Client: The target is an ASCH domain-containing protein from Methylobacillus: MKALSFYQPIAWMLAHGHFVVDDRTWIPYYRGPIAIHASKTGLEEYILYCRHIAGVDVPDMADLERGGIVGIGELVDVLQPGDSGGFPIEKRAYSGPGHYGLVFANVRPIEFIPCRGKPGLFDLDFDPQTYQAPKVVDPQGSLFD

The starting antibody Fv, with heavy (HC) and light (LC) chains each numbered sequentially: VH: QVQLQESGPGLVKPSETLSLTCTVSGSSLDLYDFHWVRQPPGKGLEGLGVIDMEGITYYNSALMSRVTISKDNSKSQVSLKMSSLTAADTAVYYCARVFPGGVSAVWGQGTTVTVSS VL: DIQMTQSPSSLSASLGDRVTISCSASQGVYPFLNWYQQKPDGTVKLLIYYAKYLHSGVPSRFSGSGSGTDYTLTISSLQPEDIATYYCQQGYSGVWTFGGGTKLEIK

Consultant: Every structure and outcome here is a computed prediction, unverified by measurement.

Client: Does the mutant with HC leucine 31 to tyrosine and LC tyrosine 30 to valine bind more tightly or more loosely than the starting parent?

Consultant: More loosely, by prediction. HC Tyr31 keeps leucine's packing against target Tyr7 and Thr41 and adds a hydrogen bond to the threonine, while LC Val30 loses only a glancing contact with target Ile53. These contacts don't explain the decline.

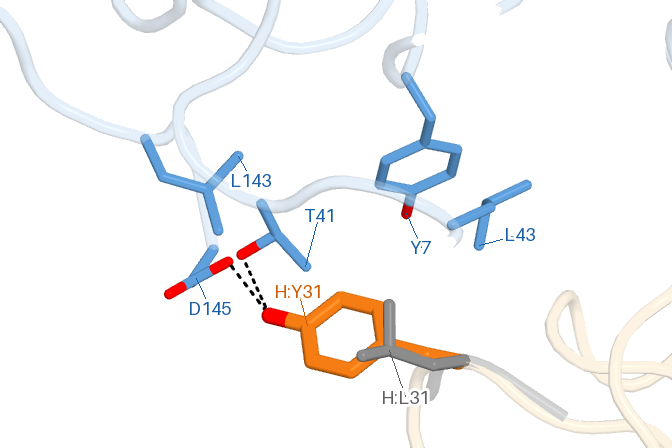
HC leucine 31 to tyrosine near target Tyr7 and Thr41, with the old side chain gray, the new orange and target residues blue. These views use one predicted model apiece and draw its polar contacts as dashes; the text counts only contacts that most of the models share.

Client: Is the mutant with HC valine 103 to proline and LC tyrosine 50 to serine a stronger binder?

Consultant: No, it is predicted to be weaker. HC Pro103 sits more snugly against target Glu45 and Leu48, but LC Ser50 gives up the ring's packing against target Tyr49 and Ile53, and neighboring LC Tyr49 loses its packing too. The lost aromatic surface probably outweighs the gain.

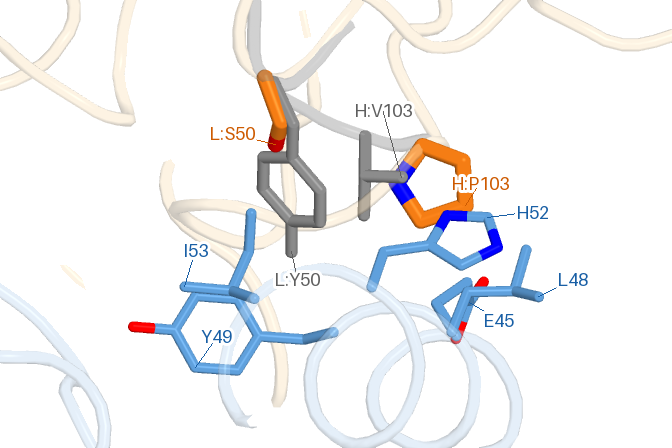
LC tyrosine 50 to serine and HC valine 103 to proline, with target Glu45, Leu48, Tyr49 and Ile53.

Client: If we change HC aspartate 52 to glutamate and HC serine 104 to valine, do we lose affinity?

Consultant: No, we gain predicted affinity, and this becomes the parent. The longer HC Glu52 hydrogen-bonds to target His99, which aspartate only grazes. HC Val104 drops serine's hydrogen bond to target Glu45, but HC Arg97 forms a salt bridge there. Either substitution could be responsible.

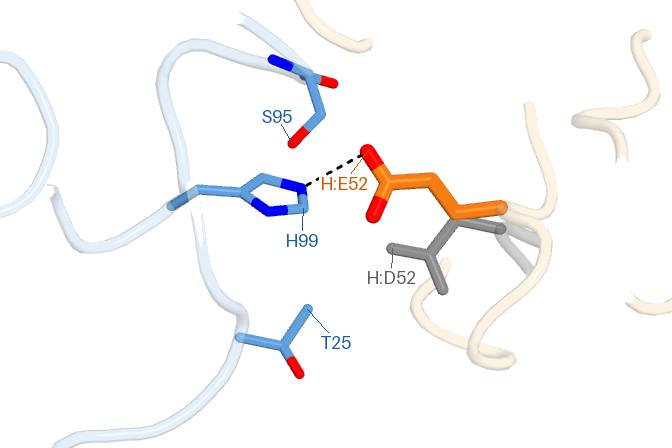
HC aspartate 52 to glutamate, with target Thr25, Ser95 and His99.

Client: With HC glutamate 52 to serine, HC arginine 97 to tyrosine and LC phenylalanine 32 to leucine, is binding tighter or looser?

Consultant: Far looser, as modelled. The hydrogen bond to target His99 and the salt bridge to target Glu45 disappear. LC Leu32 holds target Tyr94 but no longer reaches Tyr49 or Ile89. All three losses may contribute.

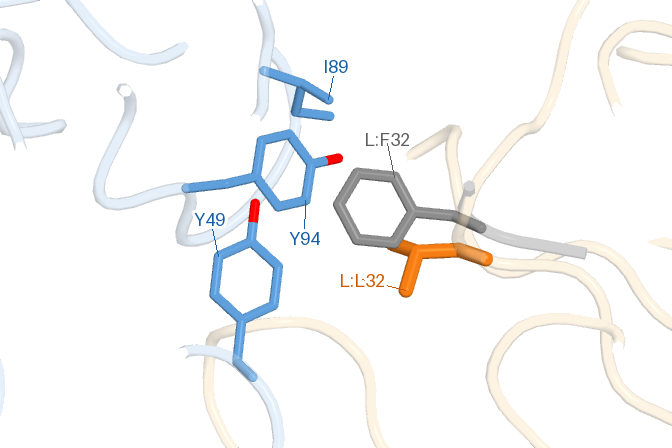
LC phenylalanine 32 to leucine, with target Tyr49, Ile89 and Tyr94.

Client: Do LC phenylalanine 32 to histidine and LC tyrosine 53 to leucine make a stronger binder?

Consultant: No, a weaker one is expected. The smaller, more polar LC His32 loses target Tyr49 and Ile89, suggesting that this patch prefers a hydrophobic ring. LC Leu53 gains target Leu48 but lacks the hydroxyl that bonds to the backbone of target His52. The binder also shifts position.

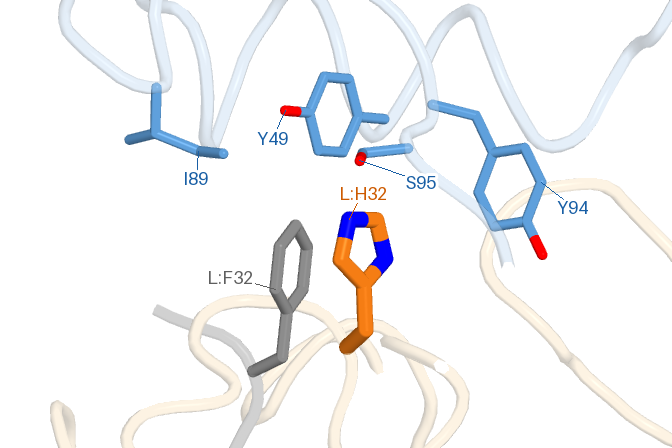
LC phenylalanine 32 to histidine, with target Tyr49, Ile89 and Tyr94.

Client: Do HC proline 100 to phenylalanine and LC tyrosine 53 to asparagine cost affinity?

Consultant: Yes, computed affinity falls. HC Phe100 keeps target Tyr46 and adds Tyr49 and Ser95, and LC Asn53 hydrogen-bonds to target His52. HC Glu52 loses its packing against target His99, but the contacts offer no clear explanation.

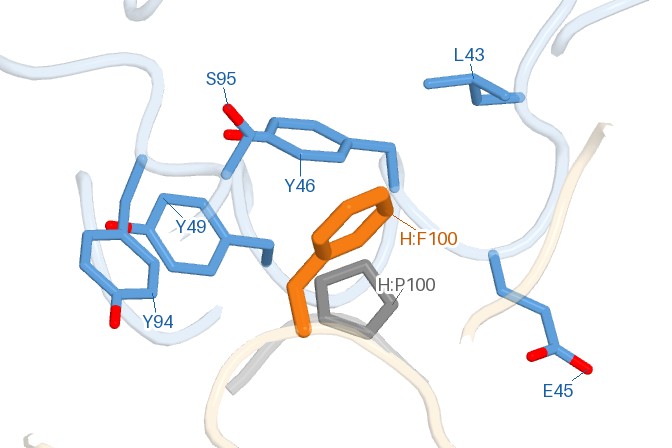
HC proline 100 to phenylalanine, with target Tyr46, Tyr49 and Ser95.

Client: Do HC tyrosine 32 to phenylalanine and LC tyrosine 53 to lysine tighten or loosen binding?

Consultant: They loosen predicted binding greatly, and the binder cannot be placed reliably. In the parent, these tyrosines hydrogen-bond to target Glu45 and the His52 backbone, respectively. Losing their hydroxyls may matter, though neither substitution is tested alone.

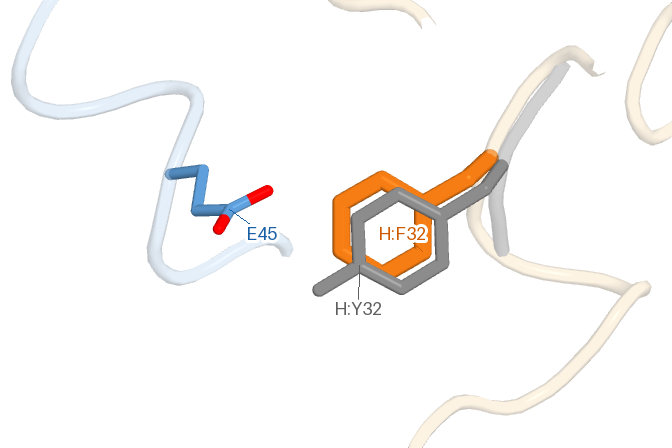
HC tyrosine 32 to phenylalanine, with target Glu45.

Client: Is the mutant with HC proline 100 to alanine, LC tyrosine 30 to glutamine and LC proline 31 to glycine stronger?

Consultant: Yes, stronger by prediction, and it becomes the parent. HC Ala100 keeps target Tyr46 and adds Tyr49. LC Gln30, like the tyrosine, only brushes the target, and LC Gly31 sheds proline's packing, yet LC Phe32 gains target Ile53 and LC Tyr92 settles against target Tyr94. Removing two rigid prolines may let the loops fit better.

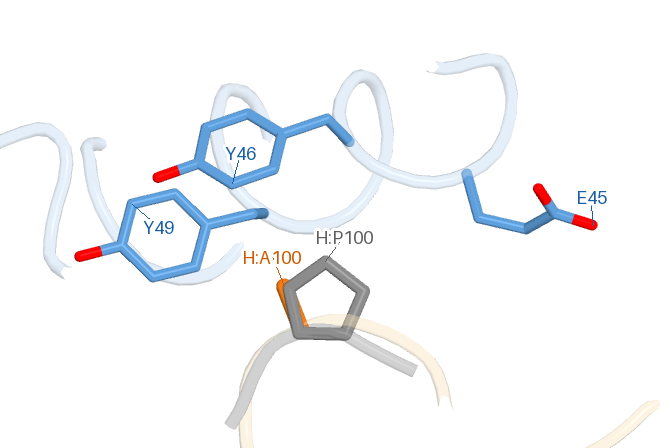
HC proline 100 to alanine, with target Glu45, Tyr46 and Tyr49.

Client: If we change HC phenylalanine 34 to tryptophan and HC isoleucine 56 to leucine, do we lose affinity?

Consultant: No, modelled affinity rises, and both carry forward. HC position 56 trades target Thr25 for Gly98, where HC Tyr58 now also rests. Glycine's exposed backbone may allow that close approach. HC position 34 has no lasting target contact before or after, so any contribution is probably indirect.

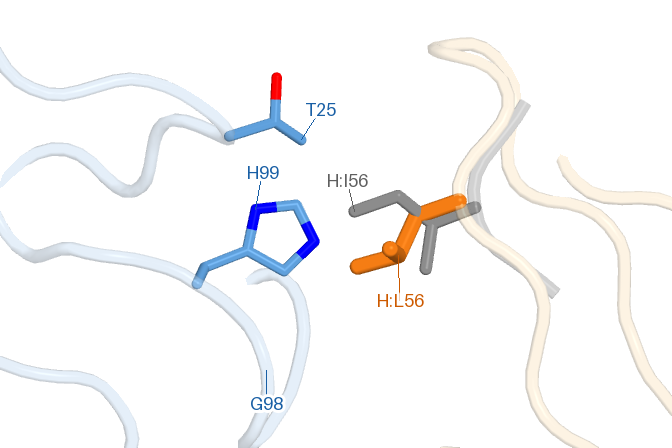
HC isoleucine 56 to leucine, with target Thr25, Gly98 and His99.

Client: With LC phenylalanine 32 to glutamate, LC tyrosine 50 to alanine and LC tyrosine 53 to threonine, is binding tighter or looser?

Consultant: Far looser in the prediction, with no trustworthy arrangement of the complex. The parent's three rings cover target Leu48, Tyr49, His52, Ile53, Ile89 and Tyr94. A charge and two small side chains probably suit that largely nonpolar surface poorly.

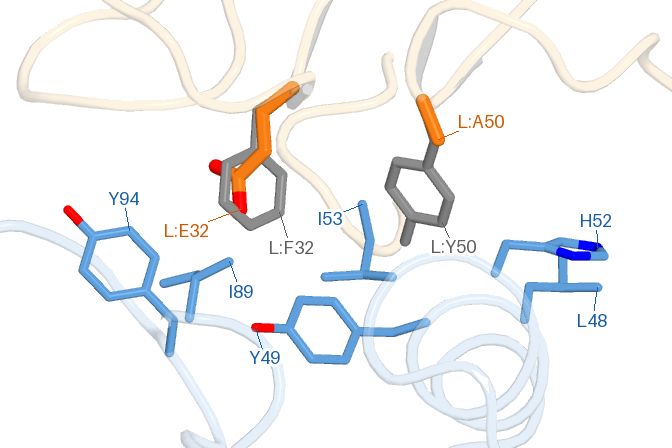
LC phenylalanine 32 to glutamate and tyrosine 50 to alanine, overlaid on the parent's pose near target Tyr49, Ile53 and Tyr94.

Client: Do LC tyrosine 49 to alanine, LC tyrosine 53 to threonine and LC tyrosine 92 to phenylalanine make a stronger binder?

Consultant: No, a much weaker one is predicted. LC Ala49 loses the ring's contacts with target Leu48 and His52. LC Thr53 still engages that histidine, and LC Phe92 keeps its packing and backbone hydrogen bond with target Tyr94. The alanine is the likeliest cause, though it isn't isolated.

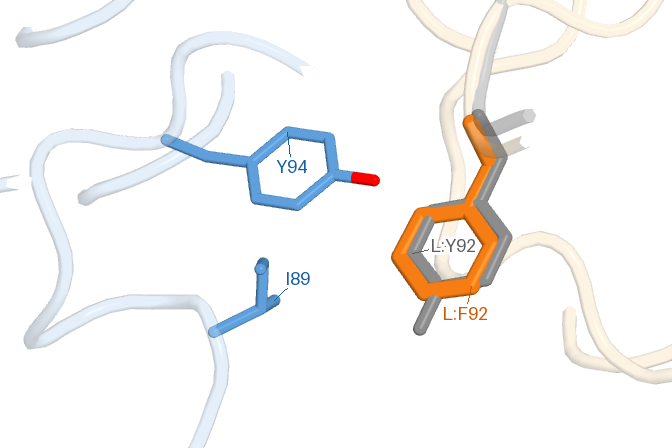
LC tyrosine 92 to phenylalanine, with target Ile89 and Tyr94.

Client: Do we lose affinity with HC methionine 53 to tyrosine and LC tyrosine 50 to asparagine?

Consultant: Yes, expected affinity falls sharply, and the binder's placement becomes uncertain. In the parent, HC Met53 lies against target Tyr7 and Leu43, while LC Tyr50 spans target Leu48, Tyr49, His52 and Ile53. Tyrosine may fit poorly where flexible methionine sits, and asparagine probably cannot cover that helix face.

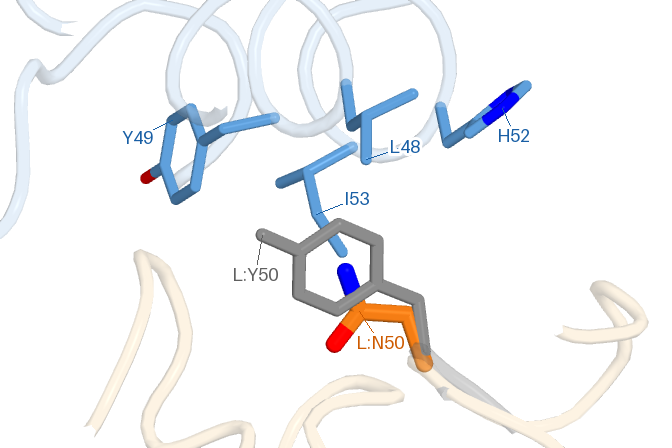
LC tyrosine 50 to asparagine, overlaid on the parent's pose near target Leu48, Tyr49, His52 and Ile53.

Client: Do HC glutamate 52 to threonine, HC methionine 53 to tyrosine and LC tyrosine 50 to tryptophan tighten or loosen binding?

Consultant: They loosen modelled binding greatly. LC Trp50 keeps tyrosine's partners, although LC Tyr49 and HC Phe99 lose target Leu48. HC Thr52 merely grazes target His99, and HC Tyr53 loses methionine's packing against target Tyr7 and Leu43. The blame may be shared.

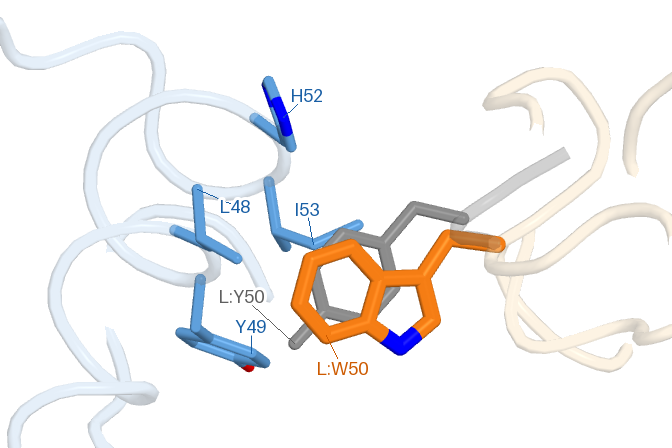
LC tyrosine 50 to tryptophan, with target Leu48, Tyr49, His52 and Ile53.

Client: Is the mutant with HC glutamate 54 to asparagine, LC tyrosine 50 to serine and LC serine 93 to leucine stronger?

Consultant: No, far weaker by prediction, without a dependable binding geometry. In the parent, HC Glu54 rests against target Thr25 and LC Ser93 skims target Pro97. LC Tyr50 covers much more, so losing its ring is the leading suspect.

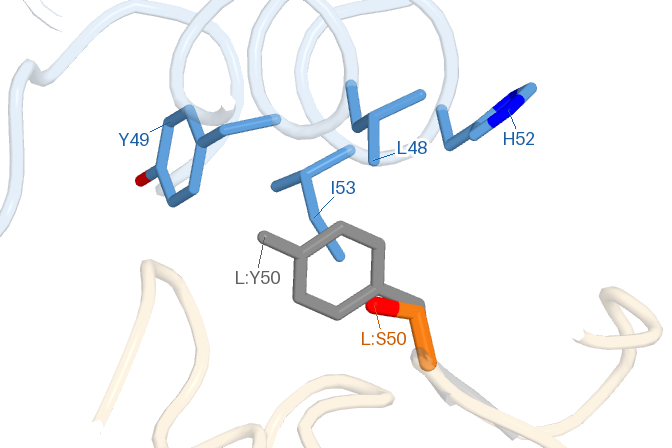
LC tyrosine 50 to serine, overlaid on the parent's pose near target Leu48, Tyr49, His52 and Ile53.

Client: If we change HC glutamate 52 to tyrosine, HC tyrosine 58 to threonine and HC arginine 97 to histidine, do we lose affinity?

Consultant: Yes, predicted affinity falls. HC Tyr52 lies against target Ser95 and His99 without glutamate's hydrogen bond, HC Thr58 loses target Gly98, and HC His97 loses the salt bridge to target Glu45. New contacts from HC Glu54 and Leu56 to target His99 apparently don't compensate.

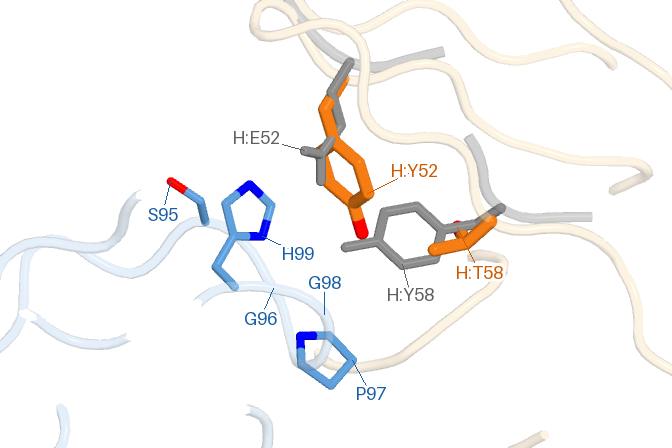
HC glutamate 52 to tyrosine and tyrosine 58 to threonine, with target Ser95 through His99.

Client: With HC aspartate 33 to asparagine and LC valine 95 to alanine, is binding tighter or looser?

Consultant: Neither; it is expected to bind about as well, so the parent stays. Neither position steadily touches the target before or after, although HC Tyr58 loses its packing against target Gly98.

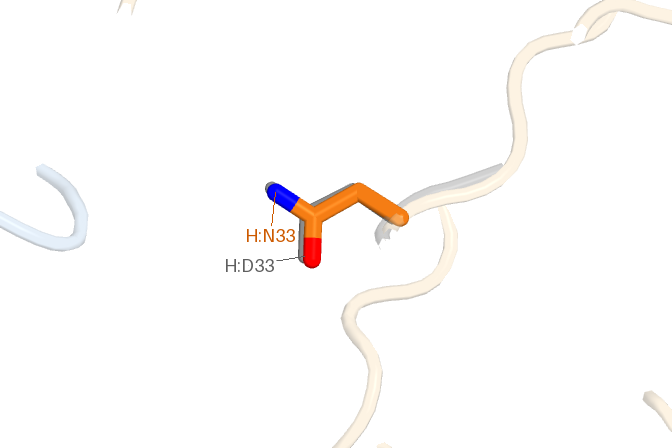
HC aspartate 33 to asparagine, with no target residue close enough to draw.

Client: Which design is best overall?

Consultant: The one carrying HC Trp34, Glu52, Leu56, Ala100 and Val104 with LC Gln30 and Gly31. It is predicted to bind far better than the start, with a confidently modelled interface: VH: QVQLQESGPGLVKPSETLSLTCTVSGSSLDLYDWHWVRQPPGKGLEGLGVIEMEGLTYYNSALMSRVTISKDNSKSQVSLKMSSLTAADTAVYYCARVFAGGVVAVWGQGTTVTVSS VL: DIQMTQSPSSLSASLGDRVTISCSASQGVQGFLNWYQQKPDGTVKLLIYYAKYLHSGVPSRFSGSGSGTDYTLTISSLQPEDIATYYCQQGYSGVWTFGGGTKLEIK

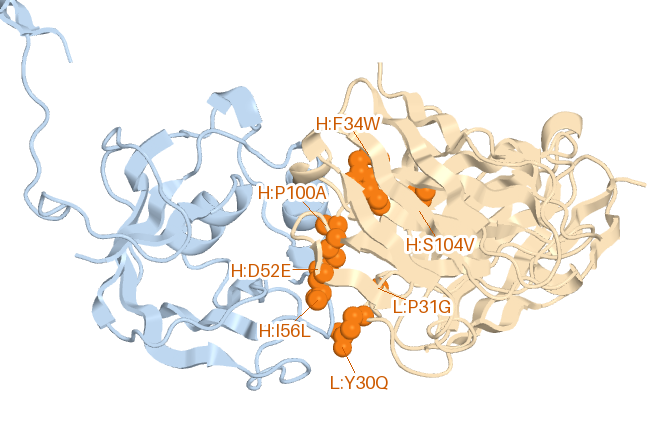
The final complex, target pale blue and binder pale orange, with side chains that differ from the start as orange spheres.

Client: What does this target want from a binder?

Consultant: The predictions favor aromatic rings at LC positions 32, 49, 50, 53 and 92, covering the target's helix from Leu48 to Ile53 and its loop residues Ile89 and Tyr94. They also favor polar partners with enough reach: HC Tyr32 and Arg97 for target Glu45, HC Glu52 for target His99, and HC Tyr58 for the backbone of target Gly98. Nonpolar HC Leu31 and Met53 suit target Tyr7 and Leu43, and small residues suit HC 100 and LC 31.

They disfavor making the LC rings small or charged, removing those polar partners, or adding bulk merely to gain contacts. Since every mutant combines substitutions, each single-position preference remains an inference.